The target is an ARID domain-containing protein from Decapoda, possibly a single domain of it: MTKEMNKDAQAYDREYDGFLKQLEEFHQQRGTAFKRLPRINGKGVDLYLLYVVVTARGGWQKVNSRCEWEDILEDFRLPAGCVNSSTALKHIYIRYVGDLWRL

The starting design is a minibinder of 81 residues: SIEERAEFLERVLDYYQGGDPGIEKIRYDPDVNLAVVTIRHGGRQYEMFIAFREVVEAYYRTGSIRAALEFILELYRRARQ

Modelled complex:
């Protein structure tokens, strides 16, 4: 159990790092570079997780039309004091992740 | 413009007369096109996120900046269940 969970965490970390590097390069080339990860009430948003869960649901336009942003919030375990965070999550996705596939 | 959007939100806040929940700050986040509202309620501090367009639409529906303020407070109450 412990060894297997550590392997899964290491695989996730490698995928996260690779995605983040690609994302940073993409935005630098577009002139929309970011210096820090976006935050909701002080907590950094995992953009790789956001990419994965939105992609699994068929893209952000389908998430919108199906009203699924609230369902996606559960994966992010936001700190107390976050209000209407599904709106923030949607806008963060569009700003940082939403144009990756257009290239 | 970003300056015009921030100025509009400052005007909305100017109509706030106090209370609990209380609005401490409304800022515009241009990166994600959000109004970010800092609310104190019951001794705790919260951040609420609103699409900037929704605040503007509340204003245009009535011609009233006070109505935009009331929209923000009502959204908070509904989102807090």
């Amino acid at each position: 159990m412990t060894k297997e969970m550590n392997k899964d965490a290491q695989a996730y970390d490698r995928e996260y790092d690779g995605f983040l590097k690609q994302l940073e390069e993409f935005h630098q080339q577009r002139g929309t570079a970011f210096k820090r990860l976006p935050r909701i009430n002080g907590k950094g948003v995992d953009l790789y997780l956001l990419y994965v869960v939105v992609t699994a649901r068929g893209g952000w336009q389908k998430v919108n039309s199906r009203c699924e942003w609230e369902d996606i919030l559960e994966d992010f375990r936001l700190p107390a004091g976050c209000v209407n965070s599904s709106t923030a999550l949607k806008h963060i996705y569009i700003r940082y992740v939403g144009d990756l596939w257009r290239l | 413009s970003i300056e015009e959007r921030a100025e509009f939100l400052e005007r909305v806040l100017d109509y706030y007369q106090g209370g609990d929940p209380g609005i401490e700050k409304i800022r515009y986040d241009p990166d994600v096109n959000l109004a970010v509202v800092t609310i104190r309620h019951g001794g705790r501090q919260y951040e609420m996120f609103i699409a900037f367009r929704e605040v503007v639409e509340a204003y245009y529906r009535t011609g009233s900046i006070r109505a935009a303020l009331e929209f923000i407070l009502e959204l908070y109450r509904r989102a807090r269940q």

The target site has a loop portion, including Ile40, Asn41 and Gly81 through Asn84, and a helical portion, including Ala88, His91, Ile92, Arg95 and Tyr96. The binder's third strand pairs with the target's Gly81 and Val83 through backbone hydrogen bonds, while binder Val32 and Leu34 rest against the helical portion. Nothing here is measured in a lab: both the structures and the effects of mutations are computed predictions.

Binder methionine 48 to tyrosine with tyrosine 76 to phenylalanine: keep or toss, going by predicted binding?

Result: Toss; predicted binding worsens sharply. In the starting design, binder Met48 on the third strand and Tyr76 on the third helix both lean on target Val83. The variant cannot be placed reliably on the target. A bulky ring at 48 may crowd this spot, but the effects of the two mutations cannot be separated here.

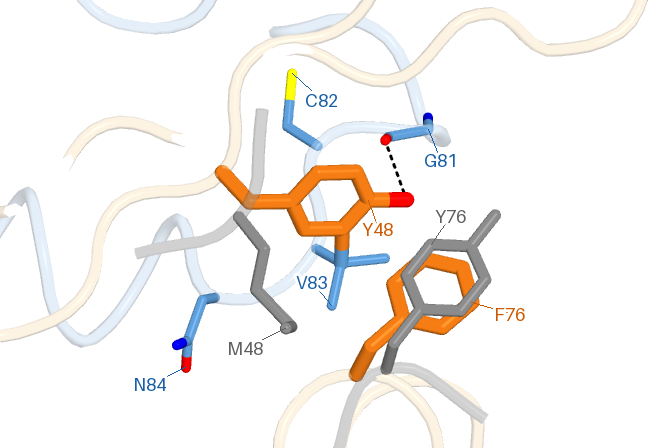
Methionine 48 to tyrosine and tyrosine 76 to phenylalanine near target Val83 and Asn84, with old side chains gray, new ones orange and target residues blue. Here and below, any dashes link polar atoms that lie close in one sampled model; a bond that most other predictions lack is treated as absent in the text.

If we introduce phenylalanine 49 to valine and alanine 51 to glutamine, should we expect the binder to improve?

Result: No, expect a steep decline. Binder Phe49, on the third strand, touches target Ile40 and Ala88, and its backbone hydrogen bonds to Val83 and Asn84. Binder Ala51 only grazes target Thr87 and His91. With no dependable model of the new complex, either mutation could be responsible.

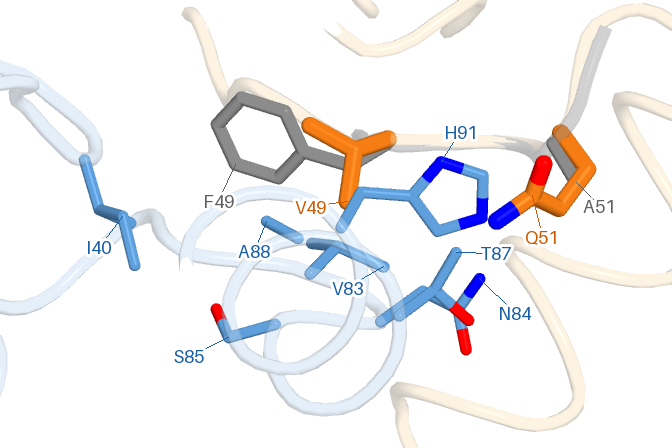
Phenylalanine 49 to valine and alanine 51 to glutamine, overlaid on the earlier pose near target Ile40, Thr87, Ala88 and His91.

Does phenylalanine 49 to alanine, on its own, reduce predicted binding to the target?

Result: Yes, it greatly reduces predicted binding. Alanine removes the ring that reaches target Ile40 and Ala88, and the binder's placement becomes uncertain. It could in principle make the same backbone bonds, so the side chain appears to matter, at least in the starting design.

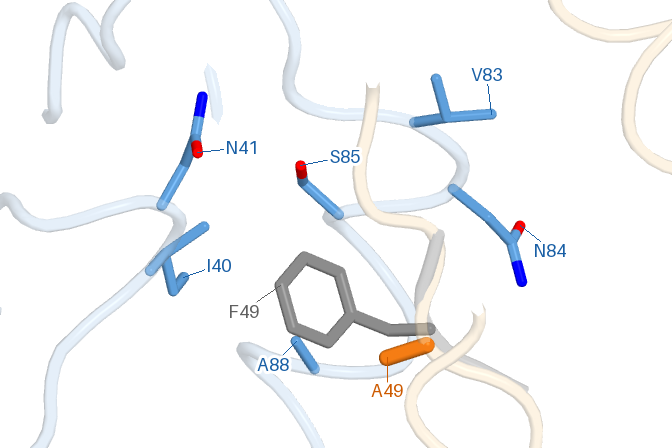
Phenylalanine 49 to alanine, overlaid on the earlier pose near target Ile40, Val83 and Ala88.

Suppose you could order the variant with methionine 48 to alanine and tyrosine 76 to methionine. Is it expected to bind better or worse than the running best?

Result: Much worse; predicted binding drops, and no convincing complex emerges. Both original side chains lie against target Val83. Shortening one and replacing the other's ring with a flexible chain may leave that hydrophobic residue poorly covered.

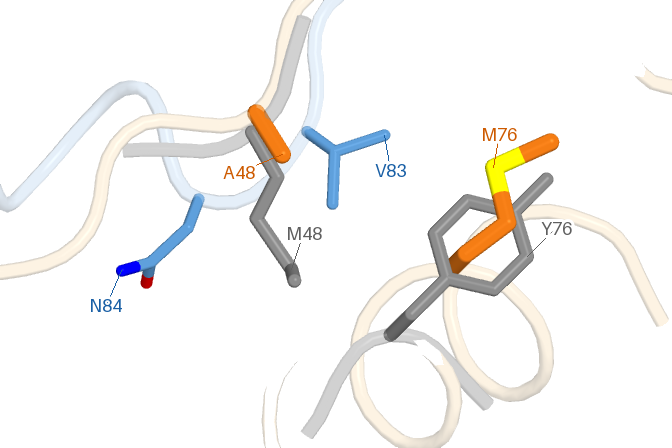
Methionine 48 to alanine and tyrosine 76 to methionine beside target Val83 and Asn84.

Weaker or stronger in prediction: the binder with tyrosine 46 to arginine?

Result: Predicted weaker. Binder Tyr46, on the third strand, lies against target Gly81 and Val83, whereas the arginine variant has no trustworthy placement. A flat aromatic ring probably suits this uncharged stretch of loop better than a long, charged side chain does.

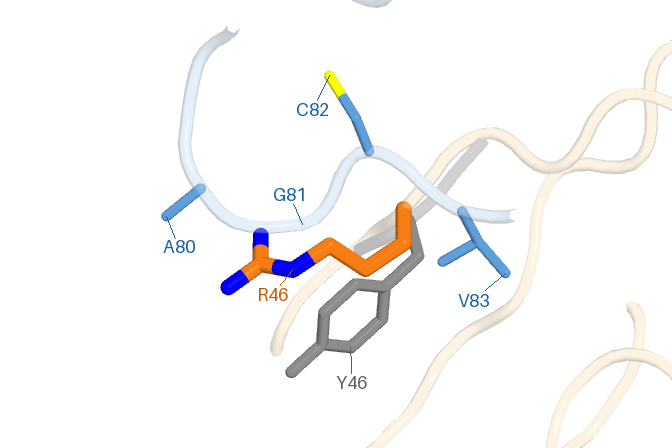
Tyrosine 46 to arginine beside target Gly81, Cys82 and Val83.

Is the variant with methionine 48 to isoleucine and leucine 75 to proline predicted to be the better binder?

Result: No, it is predicted to be far worse. Binder Met48 contacts target Val83, while Leu75, in the binder's third helix, just brushes target Asn84. Proline tends to disrupt helices, and isoleucine branches close to the backbone. Either could account for the loss of a well-defined complex.

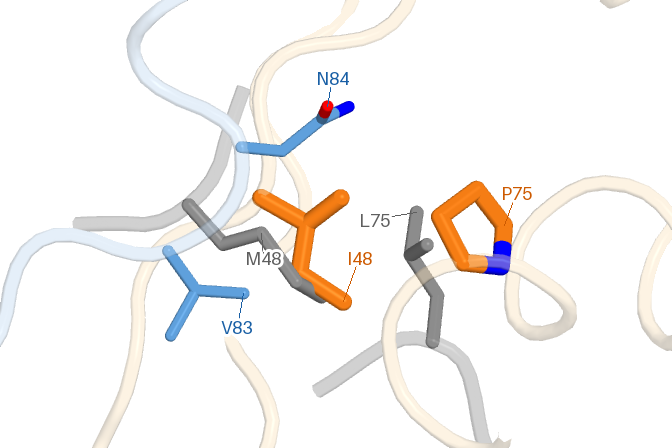
Methionine 48 to isoleucine and leucine 75 to proline near target Val83 and Asn84.

Methionine 48 to valine with alanine 51 to threonine: keep or toss?

Result: Toss; modelled binding falls a long way. Valine shortens the side chain that meets target Val83, and threonine adds bulk where binder Ala51 skims target Thr87 and His91. The new contacts are too uncertain to show which of these third-strand mutations matters more.

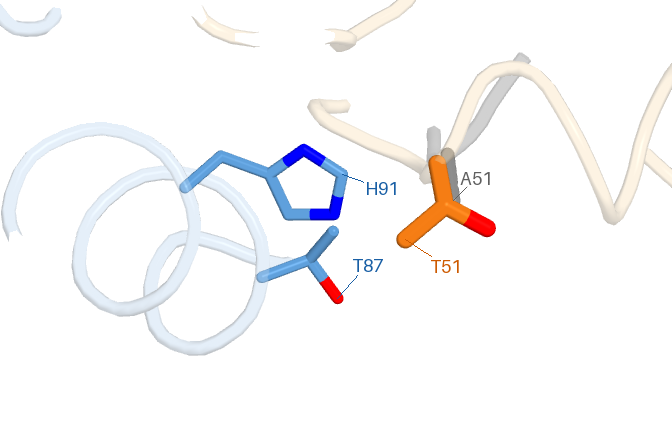
Alanine 51 to threonine, overlaid on the earlier pose beside target Thr87 and His91.

If we introduce methionine 48 to leucine alone, should we expect an improvement?

Result: No, expect a decline. Leucine is hydrophobic and similar in size, yet the variant loses its clear placement on the target. In this design, unbranched methionine may settle against target Val83 more easily. The starting design remains the running best.

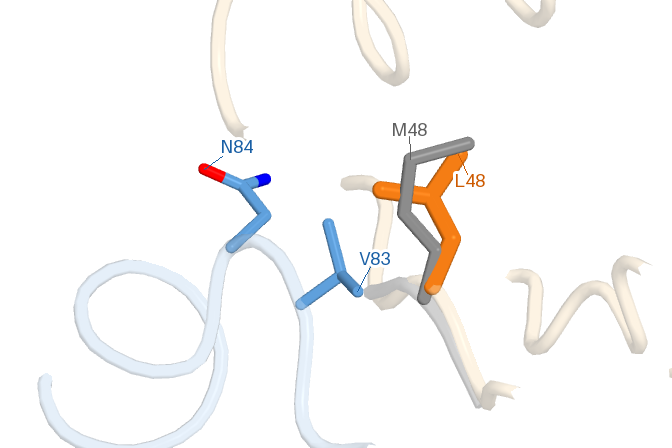
Methionine 48 to leucine beside target Val83 and Asn84.

Does aspartate 31 to glutamate, together with asparagine 33 to aspartate, reduce predicted binding?

Result: No, it increases predicted binding, and both mutations pass into the new running best. Binder Asp31, in a loop, hardly reaches target Arg95 and Tyr96. Glu31, one carbon longer, lies against both, forming a salt bridge with Arg95 and a hydrogen bond to Tyr96. Position 33, on the binder's second strand, only grazes target His91 before and after. The contacts suggest that glutamate's reach helps, although neither mutation is tested alone.

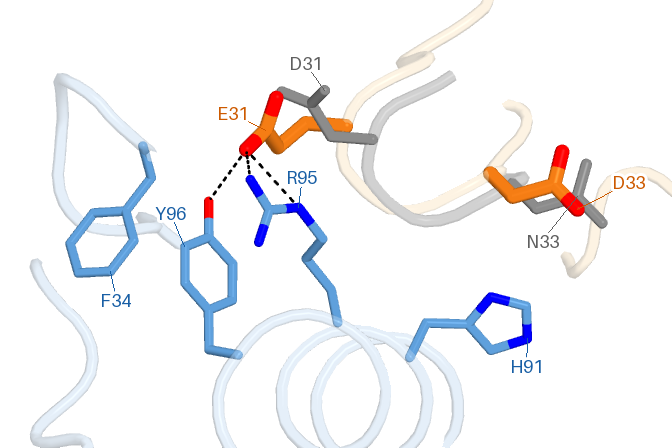
Aspartate 31 to glutamate and asparagine 33 to aspartate near target His91, Arg95 and Tyr96.

You are weighing a variant with glutamate 31 to tryptophan and tyrosine 46 to aspartate. Is it predicted to bind better or worse than the running best?

Result: Far worse; predicted binding drops and the binder's position becomes unclear. Tryptophan cannot form the salt bridge to target Arg95, and aspartate puts a small charged group where a ring covers target Gly81 and Val83. Either loss could contribute.

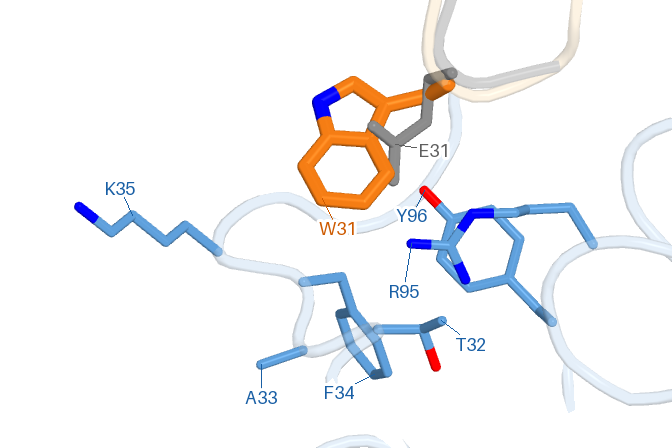
Glutamate 31 to tryptophan near target Phe34, Arg95 and Tyr96.

Weaker or stronger, as modelled: the binder with tyrosine 76 to phenylalanine alone?

Result: Predicted stronger, so Phe76 joins the running best. Both rings rest on target Val83, so the contacts do not explain the gain, though dropping the hydroxyl may suit a nonpolar neighbor. This casts suspicion on binder Tyr48 in the earlier pairing, with the caveat that positions 31 and 33 have changed since.

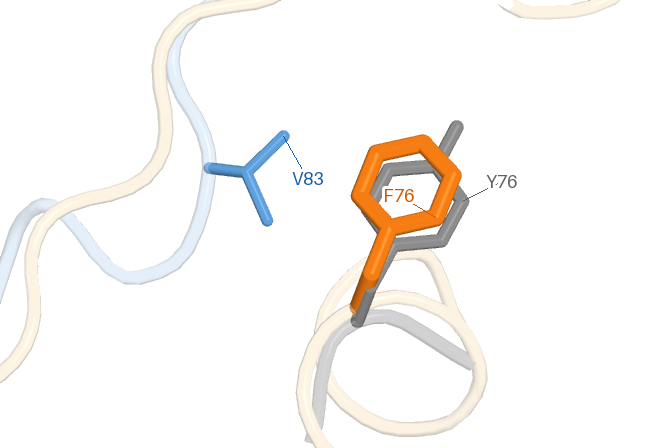
Tyrosine 76 to phenylalanine beside target Val83.

Is the arginine 80 to phenylalanine variant predicted to be the better binder here?

Result: No, predicted worse. In the running best, Arg80, in the loop at the binder's end, lies against target Val83. Phenylalanine scarcely reaches that residue, and binder Ala79 also loses its contact with target Asn84. Arginine's long, flexible chain may fit where a rigid ring cannot.

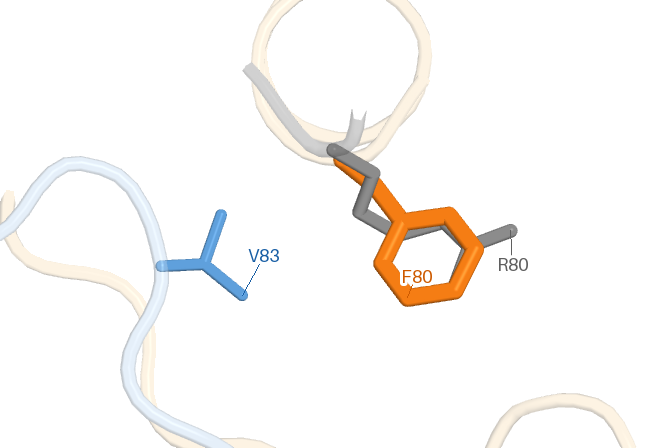
Arginine 80 to phenylalanine beside target Val83.

Methionine 48 to leucine, now on the updated running best: keep or toss?

Result: Either; predicted binding is about the same, and the running best retains Met48. Leucine preserves the contact with target Val83, and binder Phe49 picks up one with target Cys82. Since this mutation sets back the starting design, the changes adopted in between seem to make the interface more tolerant.

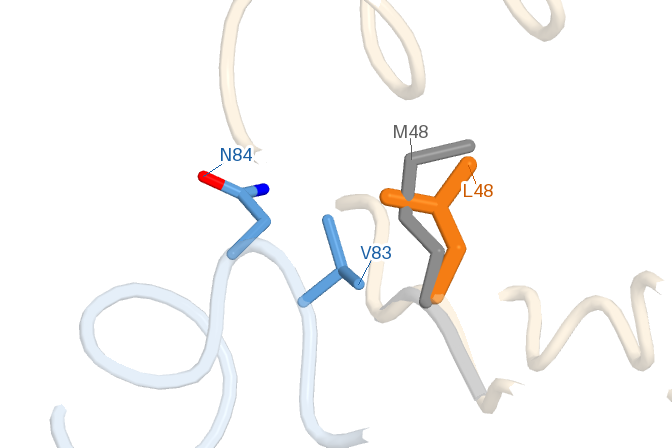
Methionine 48 to leucine next to target Val83 and Asn84.

If we introduce glutamate 31 to phenylalanine and tyrosine 46 to serine, should we expect the binder to improve?

Result: No, expect a large decline, with no reliable bound arrangement. Phenylalanine can make neither the salt bridge to target Arg95 nor the hydrogen bond to Tyr96, and serine offers little surface to target Gly81 and Val83. These two binder positions again change together, so their shares of the loss are unknown.

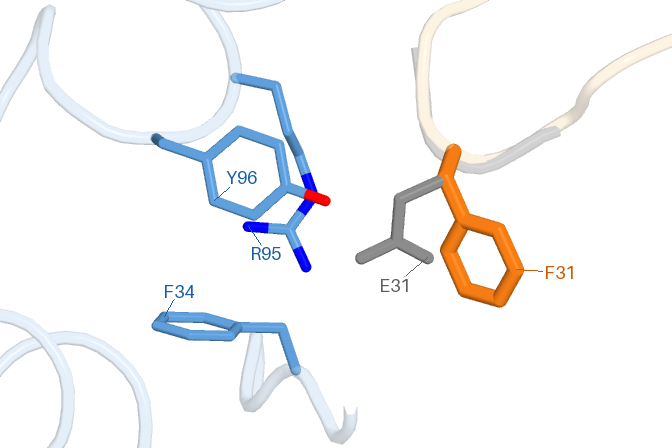
Glutamate 31 to phenylalanine, overlaid on the earlier pose near target Phe34, Arg95 and Tyr96.

Does valine 32 to glutamate reduce predicted binding to the target?

Result: Yes, it cuts predicted binding severely. Binder Val32, in a loop, nestles among target His91, Ile92 and Arg95, and its backbone hydrogen bonds to His91. The glutamate variant cannot be placed with any certainty. Burying a charge against Ile92 probably costs more than the nearby Arg95 can repay.

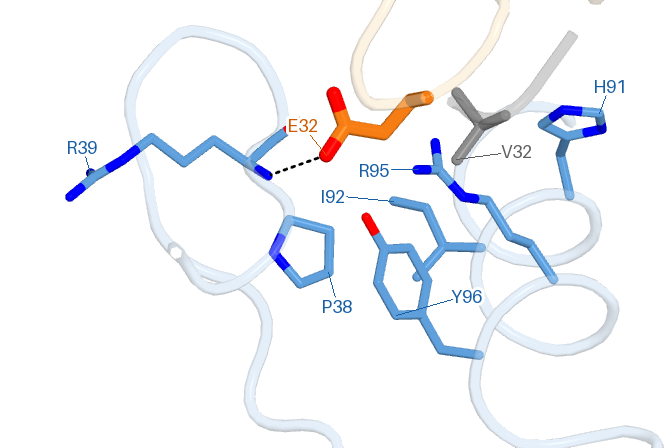
Valine 32 to glutamate among target His91, Ile92 and Arg95.

Consider ordering the phenylalanine 49 to serine variant. Is it expected to bind better or worse than the running best?

Result: Better; predicted binding improves, and Ser49 is carried forward. Serine gives up target Ile40 but keeps the contact with Ala88 and the backbone bonds to Val83 and Asn84. Binder Glu47 now touches target Asn41 and hydrogen bonds to its backbone, while binder Glu31 loses its bond to target Tyr96. Removing the ring may let Glu47 approach the target loop. Small size is not a complete explanation, since alanine fares badly here in the starting design; serine's hydroxyl or the intervening mutations may make the difference.

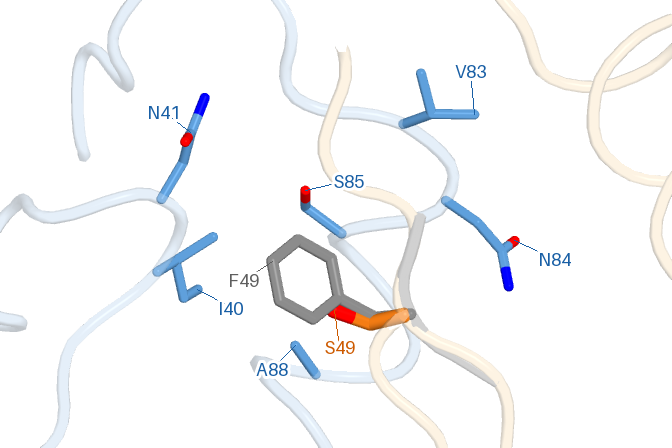
Phenylalanine 49 to serine near target Ile40, Asn41, Asn84 and Ala88.

Weaker or stronger in prediction: the binder with serine 49 to methionine?

Result: Predicted weaker, so Ser49 stays. Methionine regains target Ile40 while retaining the Ala88 contact and the backbone bonds. These contacts do not account for the decline, but they show that touching more of the target need not improve a design.

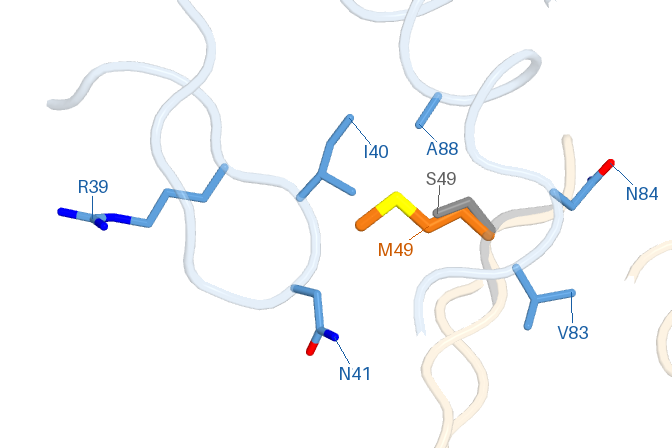
Serine 49 to methionine near target Ile40, Asn41 and Ala88.

Is the variant with glutamate 24 to glutamine and methionine 48 to leucine predicted to be the better binder?

Result: No, predicted comparable, and neither mutation is adopted. Position 24, on the binder's first strand, makes no lasting contact with the target in either form. Leucine again stands in for methionine against target Val83, while binder Ser49 loses its contact with target Ala88.

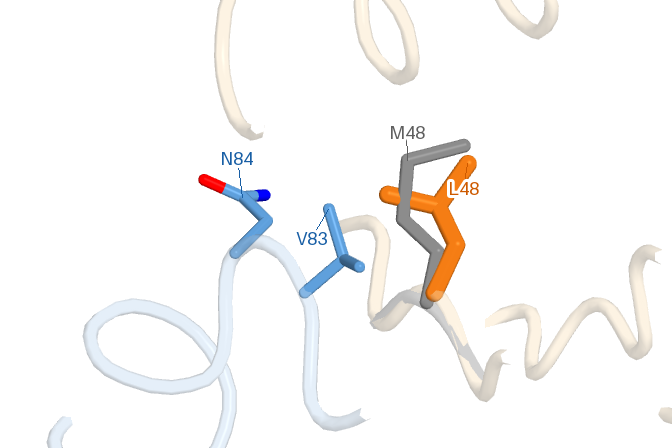
Methionine 48 to leucine alongside target Val83 and Asn84.

The best design overall carries aspartate 31 to glutamate, asparagine 33 to aspartate, phenylalanine 49 to serine and tyrosine 76 to phenylalanine. It is predicted to bind far better than the starting design, and its interface is modelled with confidence.

Its sequence is: SIEERAEFLERVLDYYQGGDPGIEKIRYDPEVDLAVVTIRHGGRQYEMSIAFREVVEAYYRTGSIRAALEFILELFRRARQ

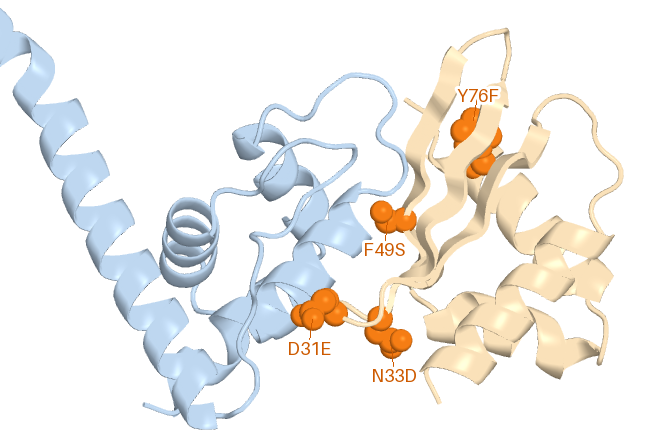
The final complex, with the target pale blue, the binder pale orange and the side chains that differ from the start as orange spheres.

Against this target, the predictions favor a binder strand that pairs with the loop from Gly81 to Asn84, here through the backbones of binder residues 47 and 49. They also favor close packing around target Val83, supplied by binder Tyr46, Met48, Phe76 and Arg80, with Leu75 and Ala79 against target Asn84. Methionine is the most dependable choice at 48, where leucine is tolerated only in the improved designs. At 49, those designs prefer serine to phenylalanine or methionine, and in the best one binder Glu47 reaches target Asn41. On the target's helical portion, the favored arrangement has hydrophobic binder Val32 and Leu34 against target His91 and its neighbors, plus an acidic side chain at 31 long enough to reach target Arg95, a choice adopted together with binder Asp33.

The predictions argue against glutamate at binder position 32, arginine at 46, phenylalanine at 80 and, at least in the starting design, alanine at 49. Less directly, because the mutations come in pairs, they discourage alanine, valine, isoleucine or tyrosine at 48, proline in the third helix, and an aromatic residue at 31 combined with a small polar one at 46.